Client: What is the target, and where is its site?

Consultant: It is bacterial molybdenum cofactor biosynthesis protein B. The modelled site spans a strand, nearby loops and parts of helices.

Client: Here is the target sequence: MIKAAVITISDKGSRGEREDKSGAVIKEKLSHIKAQVVAYDIVPDERDVIAKKLKSFADKANLILTTGGTGVSPRDVTPEATRDVIEKELPGFSEVMRLESFKVTPRAIGSRAVAGIYKDTLIINLPGSPKGVSECLETVLSAIPHTLDLIKGDVVDCGKDIK

The starting binder is this nanobody: QLQLVETGGGLVKPGGSLRLSCVVSGFFEDVQRIAWVRQAPGKELEWVSTIDLDDDITYYEDSVRGRFTISTDNAKNTLYLQMSSLKPEDTAVYYCARLNAGVPLGDRDHSPWGQGTQVTVSS

Modelled complex:
């Protein structure tokens, strides 16, 4: 069972000053892998706050998707907060998302998104915009279920097809 | 049913202090955060401070950081905003409101509000 948590990183969103369209896109896309969204929050662009929320939601979920704070502006600290928490980095997720996004826009080169593992939970940073979220999540969505099985260690069937 | 009642406002000189109280009654099951917001004459609502009720993490708008402190007393179901070094710019009606993720500030249909308490900072 995929139990997902969604964290939107947005100063304005955390104060109720902006609608969270990106969080909504994530929740819709998660239905495609039959994930149950068990936690959702909007937090400000504060490194320690993001890190604490990641740890807190890891107790409830085996998948955490974040949106926002992955660019180069002074307030963008989601990658740093994520690295404070994860125990293993999974660079392939962020690499393929940046590469596919670069085919659409050269501005993708500025993404500092990270993916990794904390305890038994997969954490993936996504862009802040609804379009960026949709494109990036679509790129990696089909790889998530098998990755979660491997992290849990329950899959020992050699040659099992994850498709 | 969630109800919020603000008290503690008043007239104070610049540099002074006030403590606002927000008494919360009803069920806390749906309450993720409570915020202090304010509205000055002729202006839109402005977020001031938030406390997350799960972990007691507090957040402050830049202009009040270091001057205002949000806190709770769970035994009394009360939220406080301790204000110090008050400035004329802090003059406003102050409200406490539920601030749950995904609910816009000022959305009365999804976030109950108190009646507000007036703070006036003036010579």
């Amino acid at each position: 069972m995929i139990k997902a948590a969604v964290i939107t990183i947005s100063d304005k969103g955390s104060r109720g000053e902006r609608e969270d369209k990106s969080g909504a896109v994530i929740k819709e896309k998660l239905s495609h892998i039959k994930a149950q969204v068990v936690a959702y929050d909007i937090v400000p662009d504060e490194r320690d706050v993001i890190a604490k929320k990641l740890k807190s939601f890891a107790d409830k979920a085996n998948l955490i998707l974040t949106t926002g704070g992955t660019g180069v502006s002074p307030r963008d600290v989601t990658p740093e907060a994520t690295r404070d928490v994860i125990e293993k980095e999974l660079p392939g997720f962020s690499e393929v998302m940046r590469l596919e996004s670069f085919k659409v826009t050269p501005r993708a080169i500025g993404s500092r998104a990270v993916a990794g593992i904390y305890k038994d939970t997969l954490i993936i940073n996504l862009p802040g915009s609804p379009k960026g979220v949709s494109e990036c999540l679509e790129t990696v969505l089909s790889a998530i279920p098998h990755t979660l099985d491997l992290i849990k260690g329950d899959v020992v069937d050699c040659g099992k097809d994850i498709k | 049913q969630l109800q919020l009642v603000e008290t503690g406002g008043g007239l104070v000189k610049p540099g002074g202090s006030l403590r606002l109280s927000c008494v919360v009654s009803g069920f806390f099951e749906d309450v993720q955060r409570i915020a202090w917001v304010r509205q000055a004459p002729g202006k839109e609502l402005e977020w001031v401070s938030t406390i997350d009720l799960d972990d007691d993490i507090t957040y402050y708008e830049d202009s009040v950081r270091g001057r205002f402190t949000i806190s709770t007393d769970n035994a009394k179901n009360t939220l406080y905003l301790q204000m110090s070094s008050l400035k004329p710019e802090d003059t406003a009606v102050y409200y406490c409101a539920r601030l749950n993720a995904g609910v816009p500030l000022g959305d009365r249909d999804h976030s109950p509000w108190g009646q507000g308490t007036q703070v006036t900072v003036s010579s």

Consultant: Numbering runs sequentially along each chain, without an antibody scheme. Every structure and binding effect we discuss is computed, not measured. Each variant is built on and compared with the template, meaning the best design so far.

Client: Does L99I+L105R, in CDR3, strengthen the binder's hold?

Consultant: The starting design has no reliable pose, so its residues have no assignable contacts. Predicted binding gets weaker. The variant cannot be placed either, leaving the cause unknown.

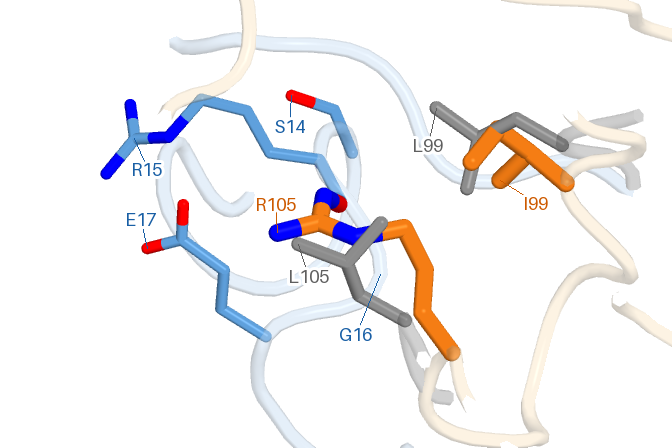
L99I+L105R near target Ser14 to Glu17, with old side chains gray, new ones orange and target residues blue. These views use one predicted model apiece and draw its polar contacts as dashes; only those that persist from model to model count as bonds in the text.

Client: Is binding preserved, improved or reduced following L105W alone?

Consultant: Reduced, in the prediction. The pose remains uncertain, so no contact explains why the bulky tryptophan does worse than leucine.

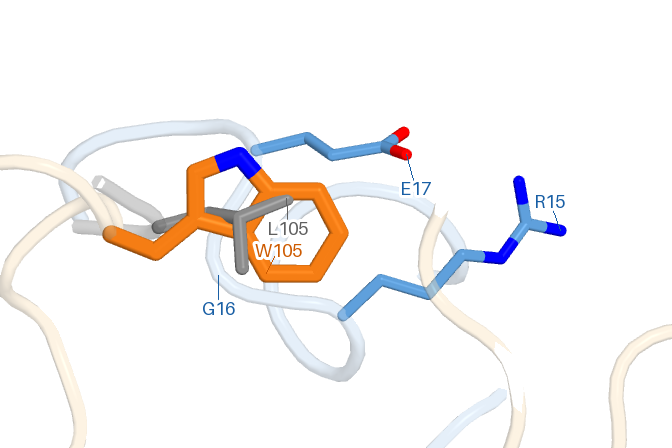
L105W near target Arg15, Gly16 and Glu17.

Client: Is binding worse or better with Q32Y, in CDR1?

Consultant: Worse, as computed. An aromatic ring replaces glutamine's amide, but neither version has a pose firm enough to interpret.

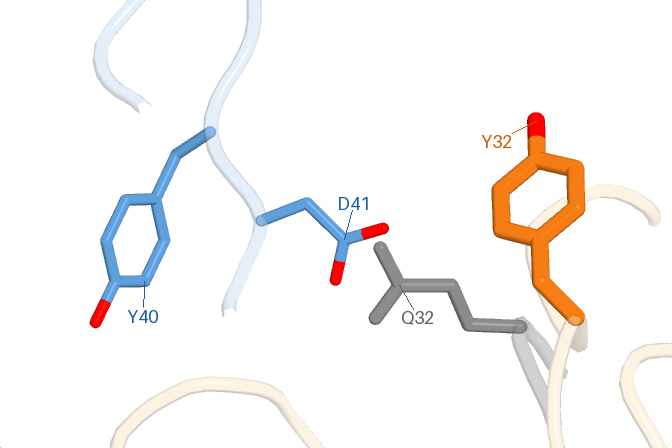
Q32Y near target Tyr40 and Asp41.

Client: Does Y59V+A101M, in CDR2 and CDR3, strengthen the hold?

Consultant: No, modelled binding gets weaker. There is still no dependable pose, and the two effects cannot be separated. The starting design remains the template.

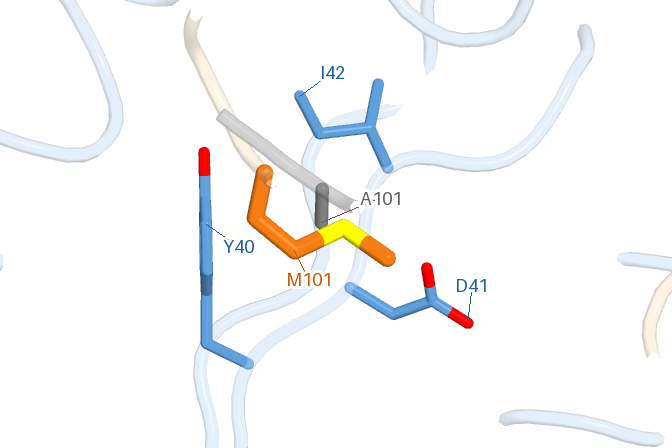
A101M near target Tyr40, Asp41 and Ile42.

Client: Is binding preserved, improved or reduced following Y59D+G106Y, in those same loops?

Consultant: Greatly improved, by prediction, and this becomes the template. A pose now emerges in which binder Tyr106 lies against target Glu17 and hydrogen-bonds to it, while binder Asp59 has no consistent partner. Tyrosine offers a ring and hydroxyl that glycine lacks, which may anchor CDR3, but neither mutation can take sole credit.

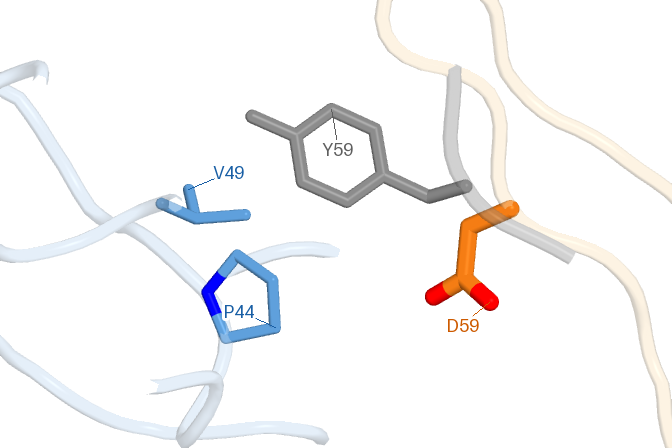
Y59D near target Pro44 and Val49.

Client: In this template, CDR3's Ala101 rests against target Tyr40, Asp41 and Ile42. Is binding worse or better with A101I?

Consultant: Far worse, as predicted. Isoleucine touches the same residues. Binder Arg33 and Gly102 even gain hydrogen bonds to the target backbone at Ile42 and Asp20, and binder Asp55 gains a salt bridge with target Lys53. Those gains do not explain a loss, though a branched side chain may fit poorly against the strand.

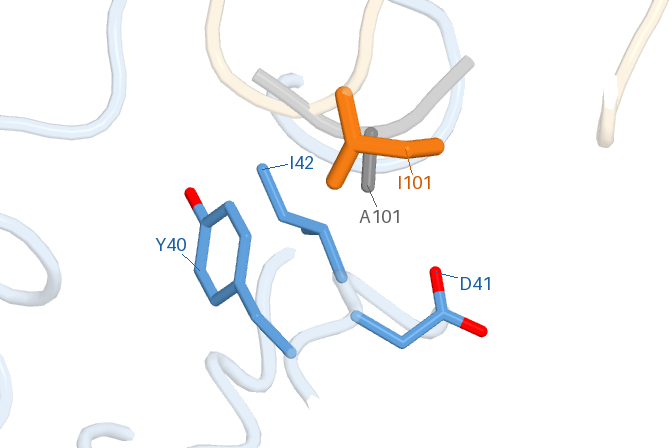
A101I beside target Tyr40, Asp41 and Ile42.

Client: CDR3's Pro104 only grazes target Gly16. Does P104D strengthen the hold?

Consultant: No, predicted binding gets much weaker, and the pose becomes uncertain. Proline may keep the loop in shape, or an added negative charge may be unwelcome near the target's acidic loop.

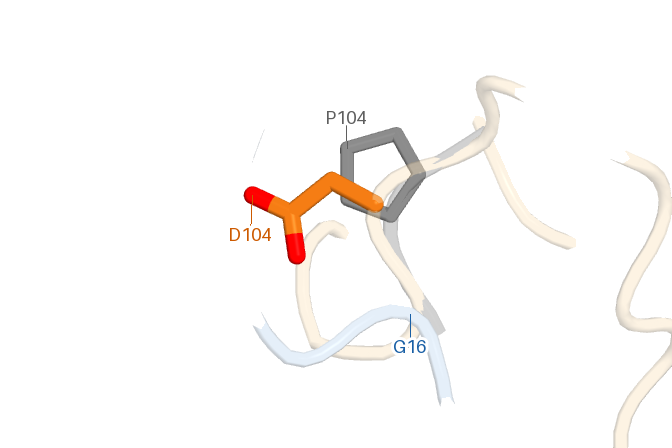
P104D near target Gly16.

Client: CDR1's Arg33 forms a salt bridge with target Asp41 but sits near the similarly charged target Lys53. Binder Leu105 leans on target Gly16, their backbones hydrogen-bonded. Is binding preserved, improved or reduced following R33K+L105R?

Consultant: Sharply reduced, in the computation, with no trustworthy pose. This pair alone cannot tell us which mutation is responsible.

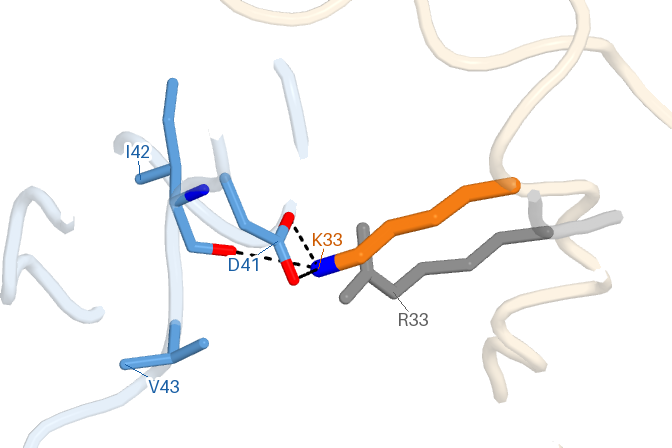
R33K near target Asp41, Ile42 and Val43.

Client: Is binding worse or better with R33K alone, changing only that partner of target Asp41?

Consultant: Better, by prediction, so R33K joins the template. Binder Lys33 keeps the salt bridge, hydrogen-bonds to the backbone of target Ile42, and no longer crowds the charge of target Lys53. Binder Asp52 and Asp54 gain salt bridges with target Lys53 and Lys60 respectively, while binder Gln32 shifts its hydrogen bond from target Asp41 to the backbone of target Tyr40.

Lysine's compact charged tip probably fits here better than arginine's broad one. This also points to L105R as the liability in the previous pair.

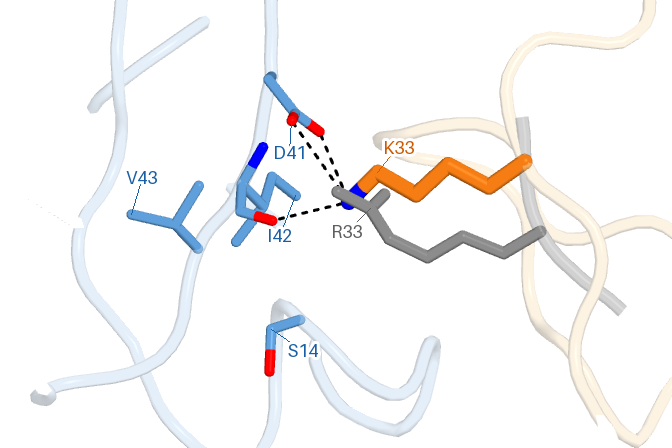
R33K near target Ser14, Asp41, Ile42 and Val43.

Client: Binder Ala101 still lies against target Tyr40 to Ile42. Does A101I strengthen the hold on this template?

Consultant: No, computed binding gets much weaker again. Isoleucine keeps those neighbours, binder Gly102 gains a backbone hydrogen bond with target Asp20, and binder Pro104 meets target Glu19. However, binder Gln32, Asp54 and Asp55 lose their polar links to target Tyr40, Lys60 and Ser56. The extra bulk plausibly shifts how the binder sits.

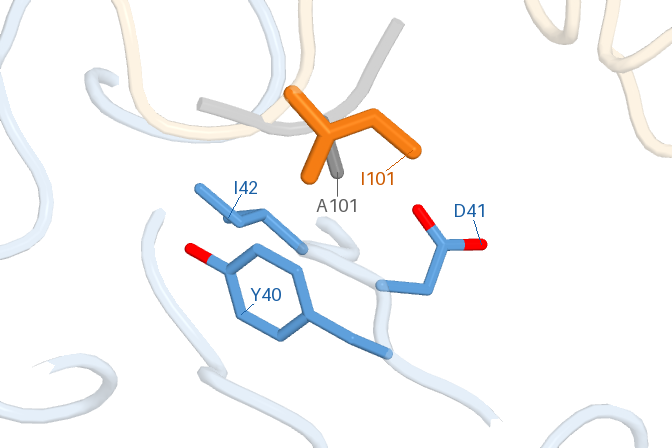
A101I against target Tyr40, Asp41 and Ile42.

Client: Binder Leu99 presses against target Arg15. Is binding preserved, improved or reduced following L99V?

Consultant: Greatly reduced, in the model. Valine makes no lasting contact, although binder Leu105 now touches target Arg15. Being a carbon shorter, valine probably cannot reach the surface that leucine covers.

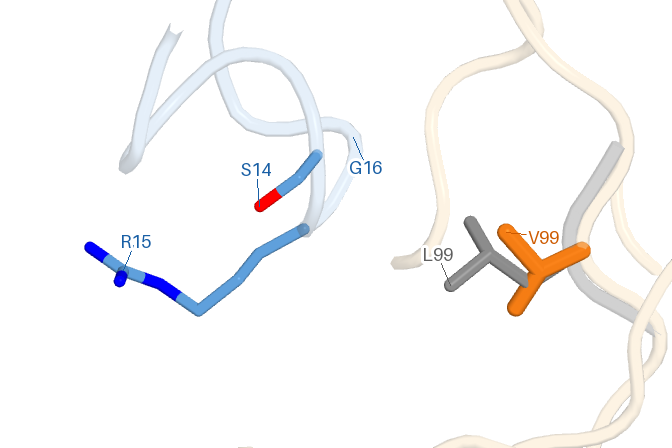
L99V near target Ser14, Arg15 and Gly16.

Client: CDR2's Asp55 forms a salt bridge with target Lys53, and touches and hydrogen-bonds to target Ser56. Binder Leu99 still meets target Arg15. Is binding worse or better with D55W+L99Y?

Consultant: Far worse, as predicted, and the binder cannot be reliably placed. Losing the acid or fitting in large rings could each be costly, but the mutations cannot be judged separately.

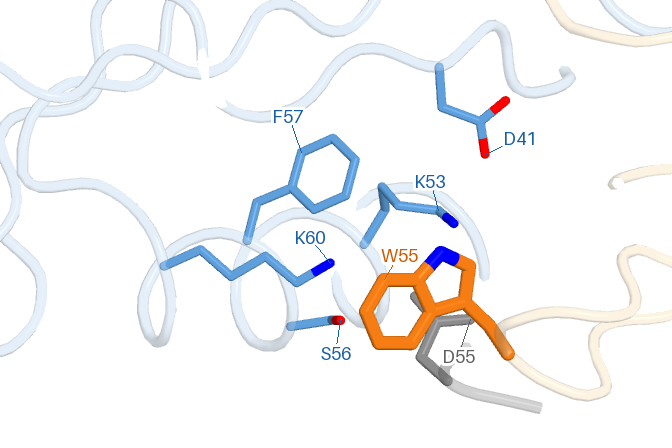
D55W near target Asp41, Lys53, Ser56, Phe57 and Lys60.

Client: In CDR3, Val103 just brushes target Gly16, and His110 has no regular partner. Does V103I+H110Y strengthen the hold?

Consultant: No, expected binding gets much weaker, with no settled pose. Such sparse contacts do not explain it, though the loop's own shape might be disturbed.

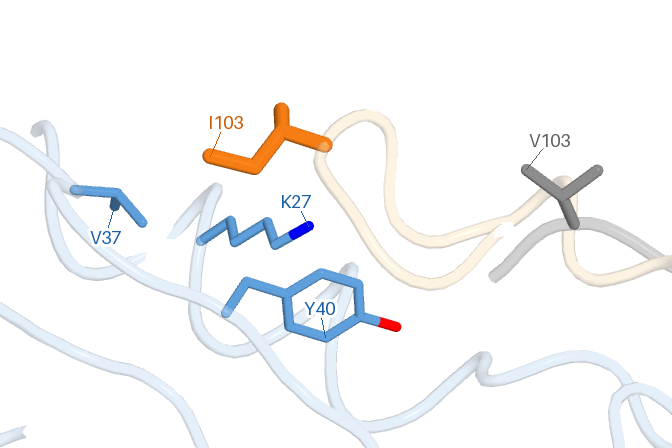
V103I, with the variant laid onto the template's pose, near target Lys27, Val37 and Tyr40.

Client: Is binding preserved, improved or reduced following A101I+V103I, which changes the alanine on the target strand and the valine beside target Gly16?

Consultant: Reduced, by prediction. Binder Ile101 stays against the strand, binder Ile103 hardly reaches target Gly16, and the gains and losses elsewhere match A101I alone on this template. The setback is smaller with V103I present, for reasons the contacts do not reveal.

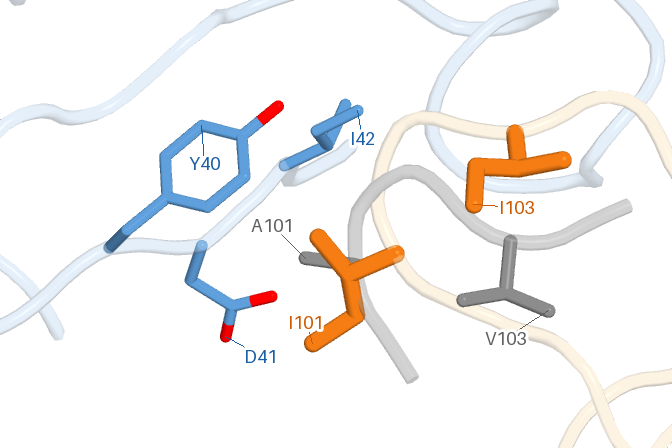
A101I+V103I near target Tyr40, Asp41 and Ile42.

Client: CDR1's Val31 has no persistent contact with the target. Is binding worse or better with V31T?

Consultant: Far worse, as computed. Threonine has none either, yet binder Gln32 loses its hydrogen bond to the backbone of target Tyr40, and binder Asp55 and Leu99 lose their packing against target Ser56 and Arg15. Valine may support the loops from within, a role that swapping a methyl for a hydroxyl could upset.

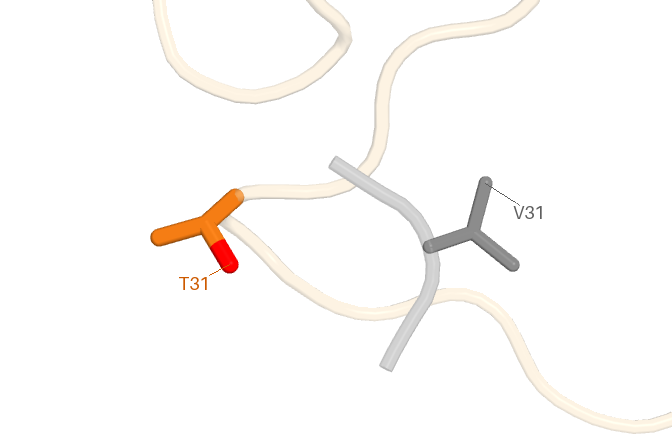
V31T, with the old binder laid onto the new pose and no target residue close enough to draw.

Client: CDR2's Asp52 has a salt bridge with target Lys53 but lies close to another acid, target Asp41. Does D52Y strengthen the hold?

Consultant: Yes, it strengthens predicted binding, and D52Y joins the template. Binder Tyr52 settles against target Asp41 and Val43 and hydrogen-bonds to the backbone of target Ile42. Binder Ile57 now meets target Val49, while binder Asp55 loses its packing against target Ser56. Removing the repulsion and covering the strand with a ring probably outweigh the lost salt bridge.

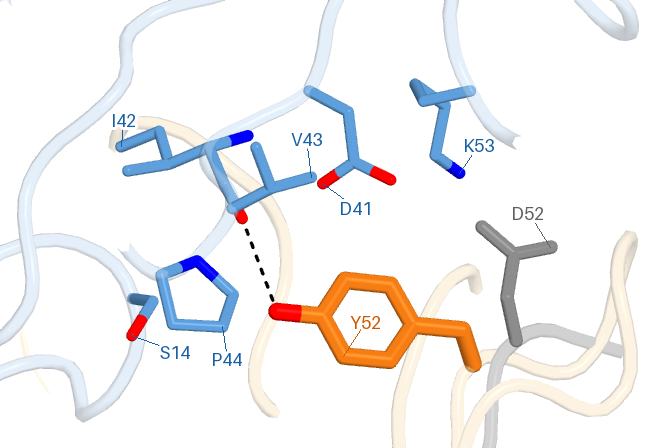
D52Y near target Asp41, Ile42, Val43 and Lys53.

Client: Binder Asp59 only skims target Pro44, and binder Val103 now has no stable contact. Is binding preserved, improved or reduced following D59Y+V103I?

Consultant: Reduced, in the prediction. The restored binder Tyr59 lies against target Pro44 and Glu46, while binder Ile103 finds no regular partner. The added contact does not explain the decline, and neither mutation can be singled out.

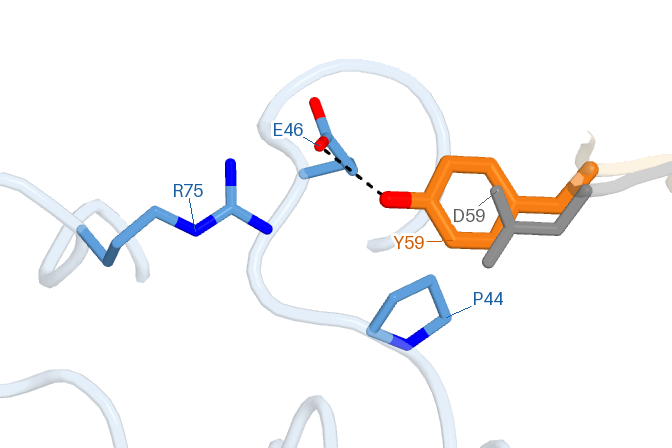
D59Y near target Pro44, Glu46 and Arg75.

Client: Which design is best overall?

Consultant: The one carrying R33K+D52Y+Y59D+G106Y. It is predicted to bind far better than the start, with a confidently modelled interface.

Its sequence is: QLQLVETGGGLVKPGGSLRLSCVVSGFFEDVQKIAWVRQAPGKELEWVSTIYLDDDITDYEDSVRGRFTISTDNAKNTLYLQMSSLKPEDTAVYYCARLNAGVPLYDRDHSPWGQGTQVTVSS

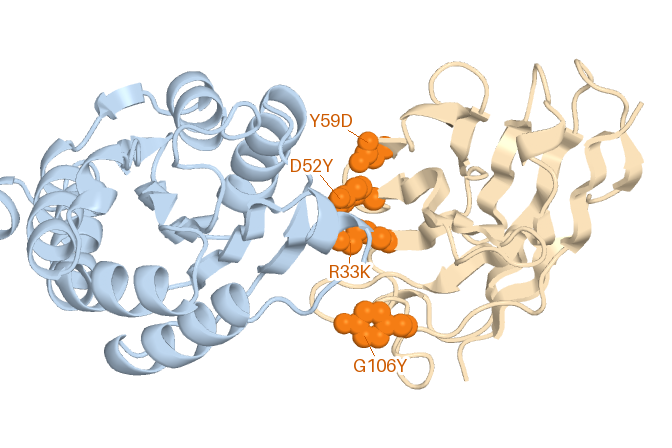
The whole final complex, with the target pale blue, the binder pale orange and side chains that differ from the start as orange spheres.

Client: What does this target want from a binder?

Consultant: The predictions favor a close fit along the target strand from Tyr40 to Val43. On the binder, that means lysine at 33 to pair with target Asp41, tyrosine rather than an acid at 52, and a small alanine at 101. Binder Gln32, Lys33 and Tyr52 all hydrogen-bond to that strand's backbone.

On one flank, binder Asp55 supplies an acid for target Lys53 and Ser56, despite lying near target Asp41, and binder Ile57 offers a nonpolar surface to target Val49 and Lys52. On the other, binder Leu99 and framework Trp47 cover target Arg15. Binder Pro104 and Tyr106 lay their rings against target Glu19 and Glu17, while binder Leu105 bonds backbone to backbone with target Gly16.

In the binder, the predictions argue against extra bulk at 101, a shorter side chain at 99, aspartate at 104, and arginine or tryptophan at 105. They also favor keeping nonpolar Val31, even without a direct contact. Above all, they favor side chains that fit the strand and relieve like-charge crowding, since added contacts alone do not ensure a better design.